# Nanobody mutations against Actinokineospora PqqD

A tryptophan on a strand, flanked by a tyrosine and a glutamine, marked this site on coenzyme PQQ synthesis protein D (PqqD) from Actinokineospora. Helices and a leucine-bearing loop completed the surface. All structures and binding outcomes here were computational predictions, and none was measured.

Target sequence, possibly one domain of the protein: MSVSLRAEVSMATSALGAVLLDERTGKYWQLNRSGKQVLETLLAGGTLPDVVAAVTSVYRADPDTVAADAEDLVAHLLSSGLITR

Starting nanobody: EVQLVESGGGLVQPGGSLRLSCAASGVTSSDYVMGWFRQAPGKGREFVATHETEGSTYRTNYADSVKGRFTISRDNAGNSVYLQMNSLRAEDTAVYYCLFYPLGGITRWLSPIYWGQGTQVTVSS

Structure prediction before any mutation:
């Protein structure tokens, strides 16, 4: 799965995960710690199995649930205009 | 729509104290984060403290620069948070913004942040 941040979007690390700033809209978005891990894995060129492995190595979670929720996060990031494929 | 009202900012000498308040209205979630970021002139918004509410439990986090000096707390009955700021220093001078975002399952990994209009804190001798 190949994704990238839109050019107008920046990401800053915080104690809570990451904050995404969309310079076009001026909106700030909070990405929690697990969501940050998912997004960083995908931005590095990772696959869905890589995402599941990364999340489950830190959190006790069902891998099938993690996979479904990661797909939902990607869809949400796309619809919010924060990433591109 | 969530609305946030901040108060309590002002001018204070180094070593002094201030208490910031933030009341949230329009909250429909029982699980959420409220907290404070700050913005010094010419800088981006910087994390200060958060209060994460999840059911009857909660978790607090602090930036290293404020640990031991600032305390975040919440109103037991309402959707208000407070930031008690002690031992203030010149570098604490900033506009302090209250924030809110709902918590949820993994699909809430991404939430828009709701911000107040900010309250100025100035620490000056």
């Amino acid at each position: 799965m190949s994704v990238s941040l839109r050019a107008e979007v920046s990401m800053a690390t915080s104690a809570l995960g990451a904050v995404l700033l969309d310079e076009r809209t001026g909106k700030y978005w909070q990405l929690n710690r697990s969501g940050k891990q998912v997004l960083e894995t995908l931005l590095a060129g990772g696959t869905l199995p890589d995402v599941v492995a990364a999340v489950t190595s830190v959190y006790r979670a069902d891998p099938d649930t993690v996979a479904a929720d990661a797909e939902d996060l990607v869809a949400h990031l796309l619809s919010s205009g924060l990433i591109t494929r | 729509e969530v609305q946030l009202v901040e108060s309590g900012g002002g001018l204070v000498q180094p070593g002094g104290s201030l208490r910031l308040s933030c009341a949230a209205s329009g909250v429909t979630s029982s699980d959420y984060v409220m907290g404070w970021f700050r913005q010094a002139p010419g800088k981006g918004r910087e994390f200060v403290a958060t209060h994460e509410t999840e059911g009857s439990t909660y978790r607090t986090n602090y930036a290293d620069s404020v640990k031991g000096r600032f305390t975040i707390s919440r109103d037991n009955a309402g959707n208000s948070v407070y930031l008690q700021m002690n031992s203030l220093r010149a570098e604490d001078t900033a506009v302090y913004y209250c924030l809110f975002y709902p918590l949820g399952g993994i699909t809430r990994w991404l939430s828009p942040i709701y911000w107040g209009q900010g309250t100025q804190v100035t620490v000056s001798s």

Residues are numbered sequentially along each chain, without an antibody numbering scheme. In the starting model, the nanobody's CDR3 formed backbone hydrogen bonds with target Y28, Q30 and N32, while framework and CDR2 residues met target A15, L16, V19 and Y28. Each step mutated the nanobody and was compared with the working design, the best one up to that point.

## 1. P102S

P102S replaced a CDR3 proline that had no persistent contact with the target. Computed binding went up, and the mutation was kept. The serine made no lasting contact either, and framework F37 lost its contact with target V19. The contacts did not explain the gain, though removing proline's ring may have let the loop settle differently.

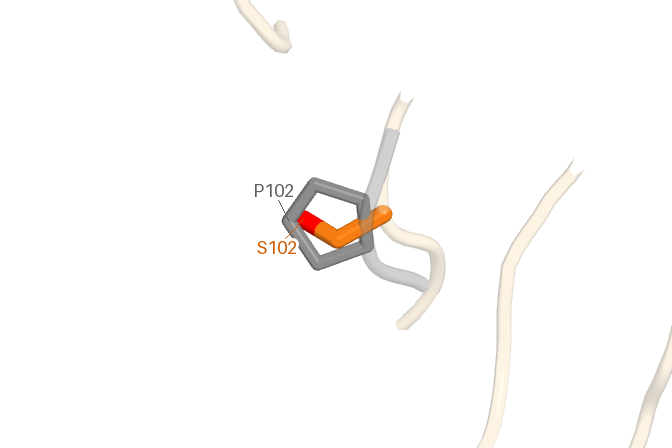
P102S, with no target residue near enough to draw; close-ups show old side chains in gray, new ones in orange and target residues in blue. Each close-up shows one of several predicted models, with close polar atoms joined by dashes; some don't hold up in repeat predictions, and the text doesn't count them.

## 2. Y101L + L110F

In CDR3, Y101 lay against target L16 and Q30, and L110 sat among target W29, L31, L77 and L82. With Y101L + L110F, computed binding dropped sharply, and the pair was discarded. No reliable pose emerged. Phenylalanine may have crowded the hydrophobic pocket, or the tyrosine ring may have been missed; this step could not separate the two.

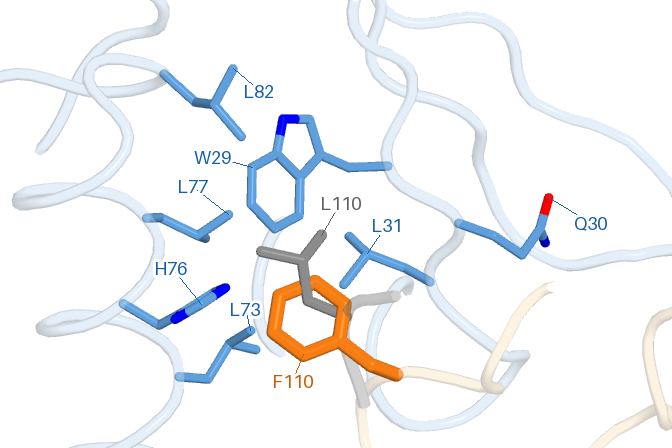
L110F among target W29, L31, L73, H76, L77 and L82.

## 3. Y101Q + P112Q

Y101Q + P112Q put glutamine in place of both the tyrosine touching target L16 and Q30 and the CDR3 proline resting on target W29. The variant was far inferior by the score and was set aside. Its placement on the target was uncertain. Trading rings for flexible polar chains could have cost packing, but neither mutation could be blamed individually.

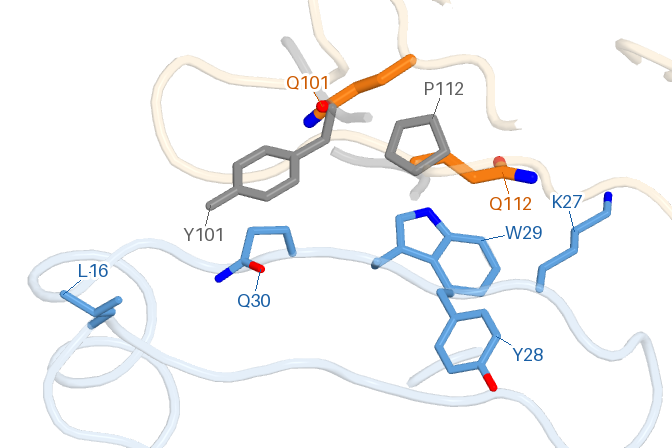
Y101Q + P112Q near target L16, K27, Y28, W29 and Q30.

## 4. E52K

E52K reversed the charge of a CDR2 residue that only grazed target L16. The predicted effect was negative, so the glutamate stayed. The model gave no dependable pose, and so marginal a contact offered little explanation.

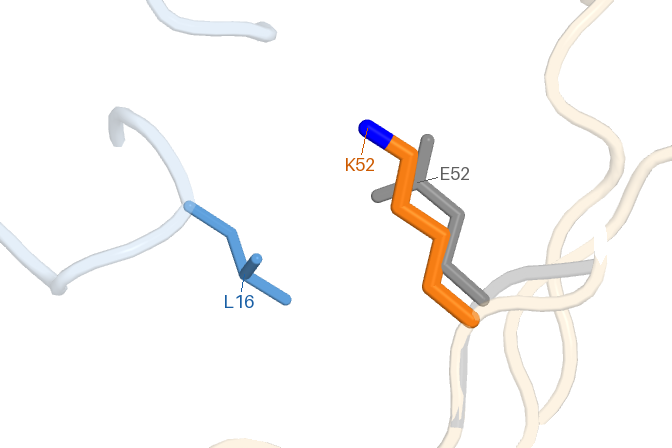
E52K beside target L16.

## 5. L110Y

L110Y changed the leucine that nestled among target W29, L31, L77 and L82. Computed binding fell steeply, and leucine was retained. The complex could not be modelled with confidence. A pocket lined by leucines and tryptophan probably had little room for a rigid ring and a poor environment for its hydroxyl.

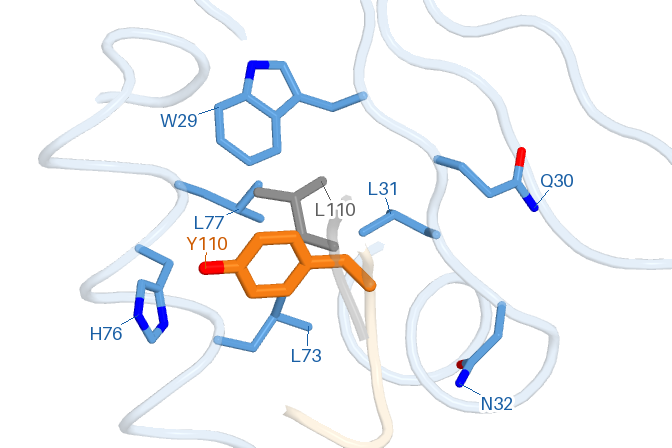
L110Y among target W29, L31, L73, H76 and L77.

## 6. I113T

CDR3 residue I113 contacted target V19, Y28, W29 and Q30, and its backbone hydrogen-bonded to that of Y28. I113T had a strongly negative predicted effect and was not adopted. No convincing pose was found. Threonine is branched like isoleucine but smaller and polar, so it probably covered this largely hydrophobic patch less well.

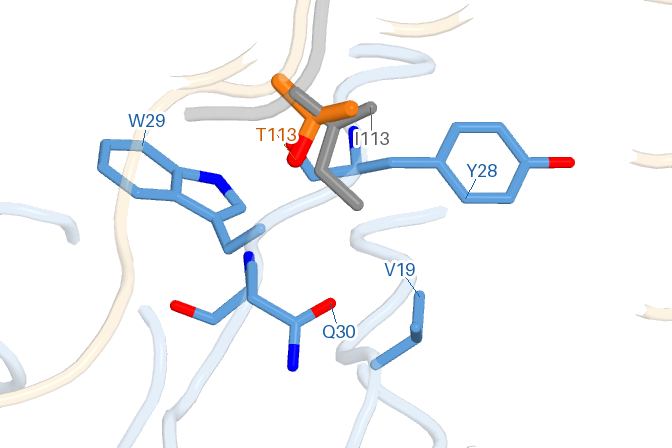
I113T near target V19, Y28, W29 and Q30, with the variant laid onto the earlier design's pose.

## 7. W109Y + P112E

W109 in CDR3 spread across target N32, S34, G35, V38, D69, A70 and L73, while P112 rested on target W29. W109Y + P112E was superior by the score and became the working design.

Y109 preserved the backbone hydrogen bond to target N32 and most of the packing. E112 touched target K27 as well as W29, and the nanobody's R108 gained contact with target D69. A glutamate near a lysine may have been favorable, although the two mutations shared the credit.

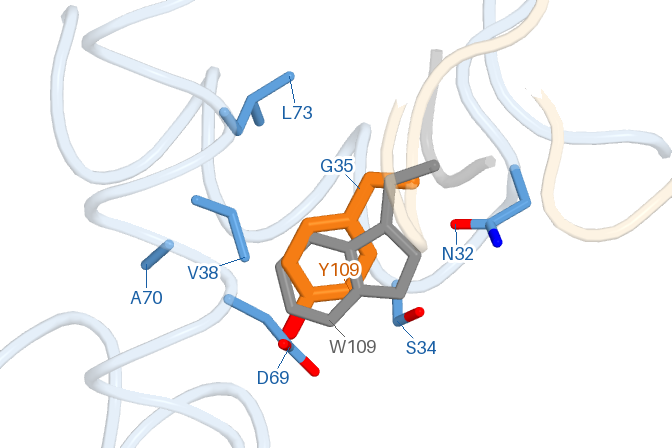
W109Y beside target N32, S34, G35, V38, D69 and L73.

## 8. I106P + Y109K

I106P + Y109K altered a CDR3 isoleucine touching target W29 and H76, along with the tyrosine lying on target S34, G35, V38, D69 and L73. Computed binding rose, and both mutations were carried forward.

P106 contacted target H76. K109 kept the backbone bond to target N32, lay against N32, G35 and L73, and hydrogen-bonded to S34. The nanobody's L110 exchanged target L73 for L82, and its R108 lost a salt bridge with target D69. Proline may have steadied the loop while lysine offered a nonpolar stem and a polar tip, but their contributions were not isolated.

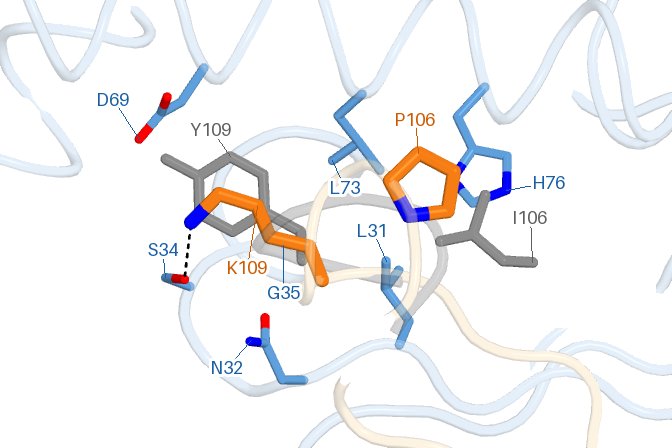
I106P + Y109K near target N32, S34, G35, D69, L73 and H76.

## 9. R108I

R108 in CDR3 met target N32 through a hydrogen bond involving backbone. R108I proved far inferior by the score, so the arginine remained.

I108 packed against target V38, V66, D69 and L73, and the nanobody's T107 gained hydrogen bonds to target N32 and S34. Meanwhile K109 lost its bond to target S34 and its packing against N32 and G35. The isoleucine seemed to have drawn the loop into a less favorable arrangement despite its new hydrophobic contacts.

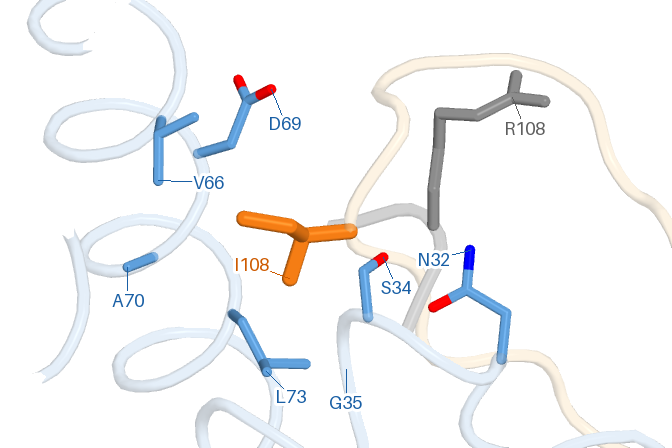
R108I near target N32, S34, V66, D69 and L73, with the old binder laid onto the new pose.

## 10. Y101G

Y101G removed the side chain that leaned on target Q30. The predicted effect was heavily negative, and the working design stood. The variant had no trustworthy pose. Glycine probably left a gap beside the glutamine and may also have loosened CDR3.

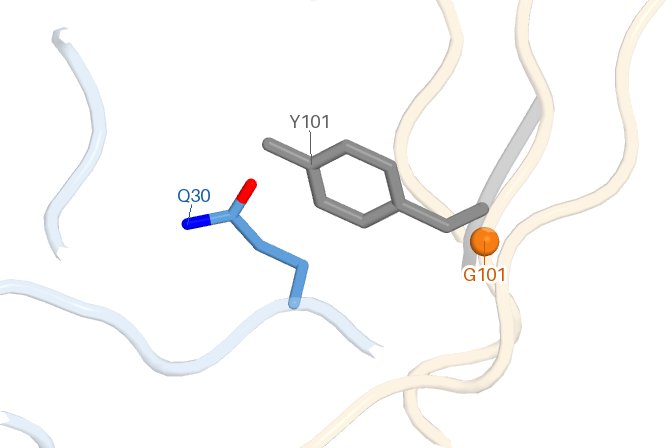
Y101G beside target Q30.

## 11. Y101L

Y101L, this time alone, exchanged the ring against target Q30 for a branched aliphatic chain. Computed binding went down, and tyrosine was kept. L101 still touched Q30, and the loss was milder than with glycine. Leucine plausibly restored some bulk without matching the ring's broad, flat face.

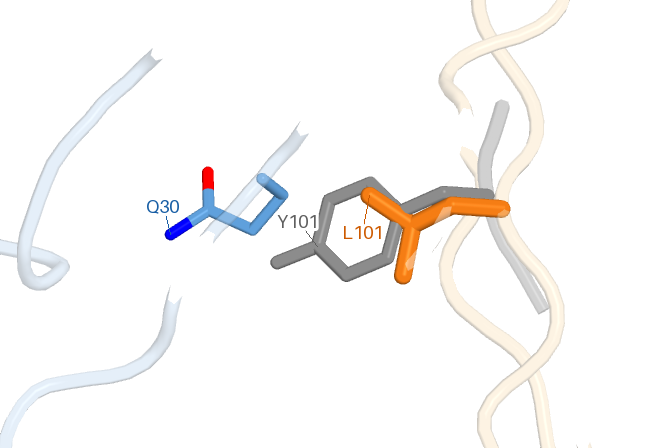
Y101L beside target Q30.

## 12. I113P

I113P replaced the residue that lay on target Y28, W29 and Q30 and paired with the backbone of Y28. By the score it was greatly inferior, and it was dropped. No pose was predicted with confidence. Proline lacks an amide hydrogen and restricts the backbone, so it probably disrupted pairing with the target strand.

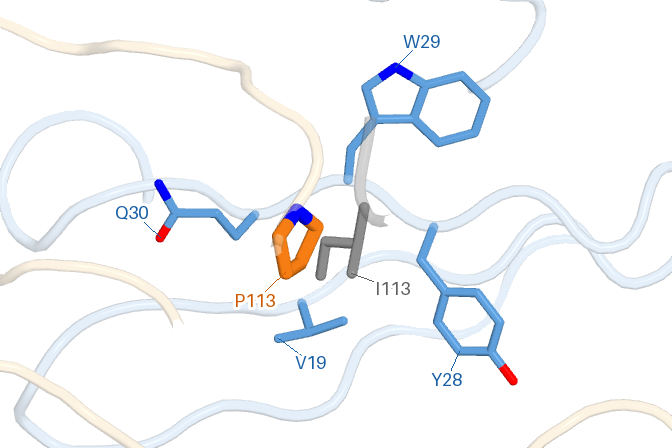
I113P near target V19, Y28, W29 and Q30.

## 13. I113T

I113T was tried again on the updated working design, where the isoleucine contacted target Y28, W29 and Q30. Computed binding again went down sharply, and the mutation was rejected.

T113 retained the backbone bond and packing with target Y28 and hydrogen-bonded to the backbone of Q30, but no longer packed against W29 or Q30. Framework F47 gained contact with target A15. The added hydrogen bond apparently could not replace the lost nonpolar coverage.

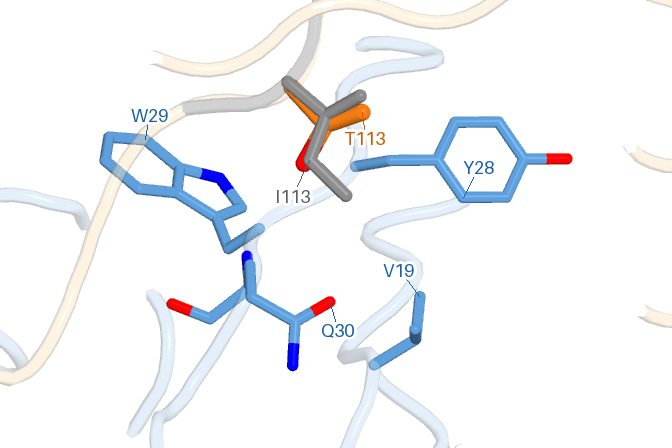
I113T near target V19, Y28, W29 and Q30.

## 14. T107A + L110G

In CDR3, T107 touched target D72 and H76 and hydrogen-bonded to H76, while L110 contacted target W29, L31, H76, L77 and L82. T107A + L110G had a large negative predicted effect, and neither mutation was kept. The pose was unreliable. Emptying the pocket was a likely cause, but the loss of the threonine hydroxyl could also have contributed.

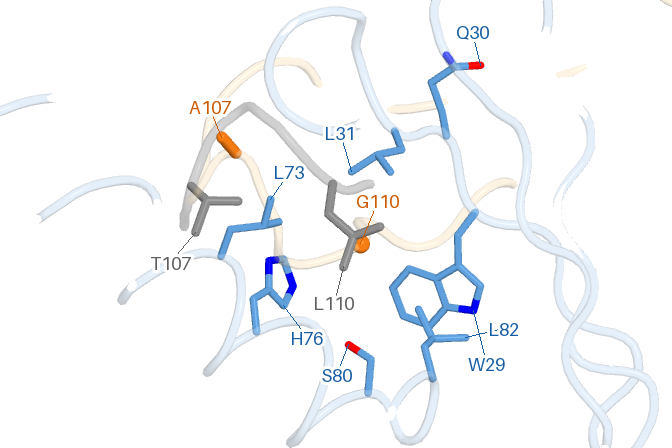
T107A + L110G near target W29, L31, L73, H76 and L82, with the variant laid onto the earlier design's pose.

## 15. Y101S

Y101S put a small polar residue in place of the tyrosine against target Q30. Computed binding fell a long way, leaving the working design unchanged.

S101 still reached Q30. The nanobody's V33 and T50 gained contact with target L16, and its F47 with target A15, without rescuing the result. Together with glycine and leucine, this suggested that the position needed bulk, and that a hydroxyl alone was insufficient.

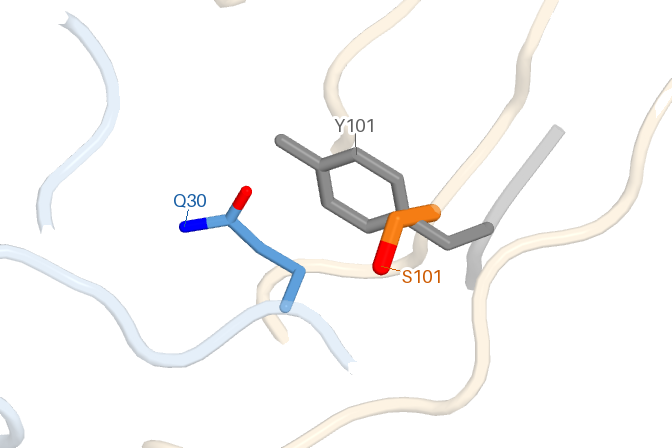
Y101S beside target Q30.

## 16. I113L

I113L moved the branch point of the side chain lying on target Y28, W29 and Q30. The predicted effect was positive, and the mutation was adopted.

L113 kept the backbone bond to target Y28 and the packing against Y28 and W29, and it reached V19 in place of Q30. The nanobody's F37 and T50 gained target L16, its F47 gained target A15, and its R45 lost target Y28. Leucine probably fitted the patch better and let the nanobody's body settle against the neighboring loop.

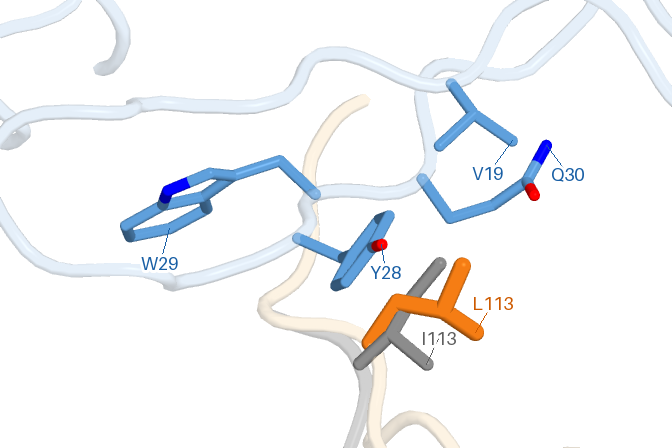
I113L near target V19, Y28, W29 and Q30.

## The resulting design

The best design came from step 16 and carried P102S + I106P + W109K + P112E + I113L relative to the start. It was far superior to the starting nanobody by the score, and its interface was predicted with confidence.

Final nanobody: EVQLVESGGGLVQPGGSLRLSCAASGVTSSDYVMGWFRQAPGKGREFVATHETEGSTYRTNYADSVKGRFTISRDNAGNSVYLQMNSLRAEDTAVYYCLFYSLGGPTRKLSELYWGQGTQVTVSS

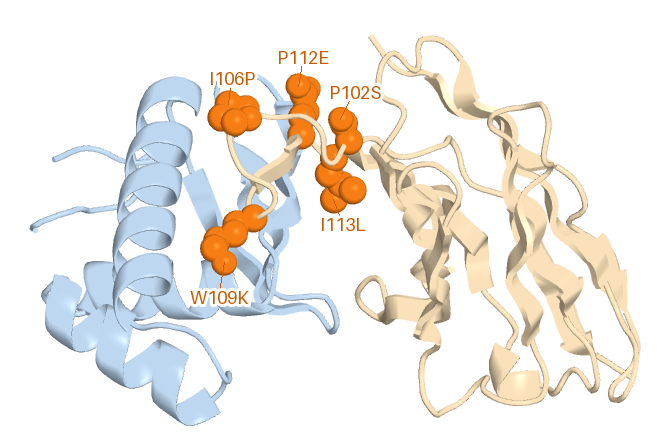
The whole final complex, with the target in pale blue, the binder in pale orange and side chains that differ from the start as orange spheres.

## What the predictions favored

The predictions favored a CDR3 whose backbone at 109, 111 and 113 paired with target N32, Q30 and Y28, respectively. Nanobody position 110 suited leucine in the pocket of target W29, L31, H76, L77 and L82. Position 113 needed a sizeable aliphatic chain over target V19, Y28 and W29, with leucine ahead of isoleucine, and position 101 did best with tyrosine against target Q30.

The surrounding positions allowed more variety. Nanobody K109 near target S34, E112 near target K27 and P106 on target H76 all arrived in favorable pairs, so their individual value remained uncertain. Nanobody T107 also engaged target H76, while F37, F47 and T50 covered target L16 and W115 lay on target Y28.

On the nanobody, the predictions argued against tyrosine at 110, threonine or proline at 113, smaller residues at 101, isoleucine at 108 and lysine at 52. Phenylalanine and glycine at 110 were also suspect, though tested only alongside other mutations. Extra contacts elsewhere did not make up for disturbing the central CDR3 packing.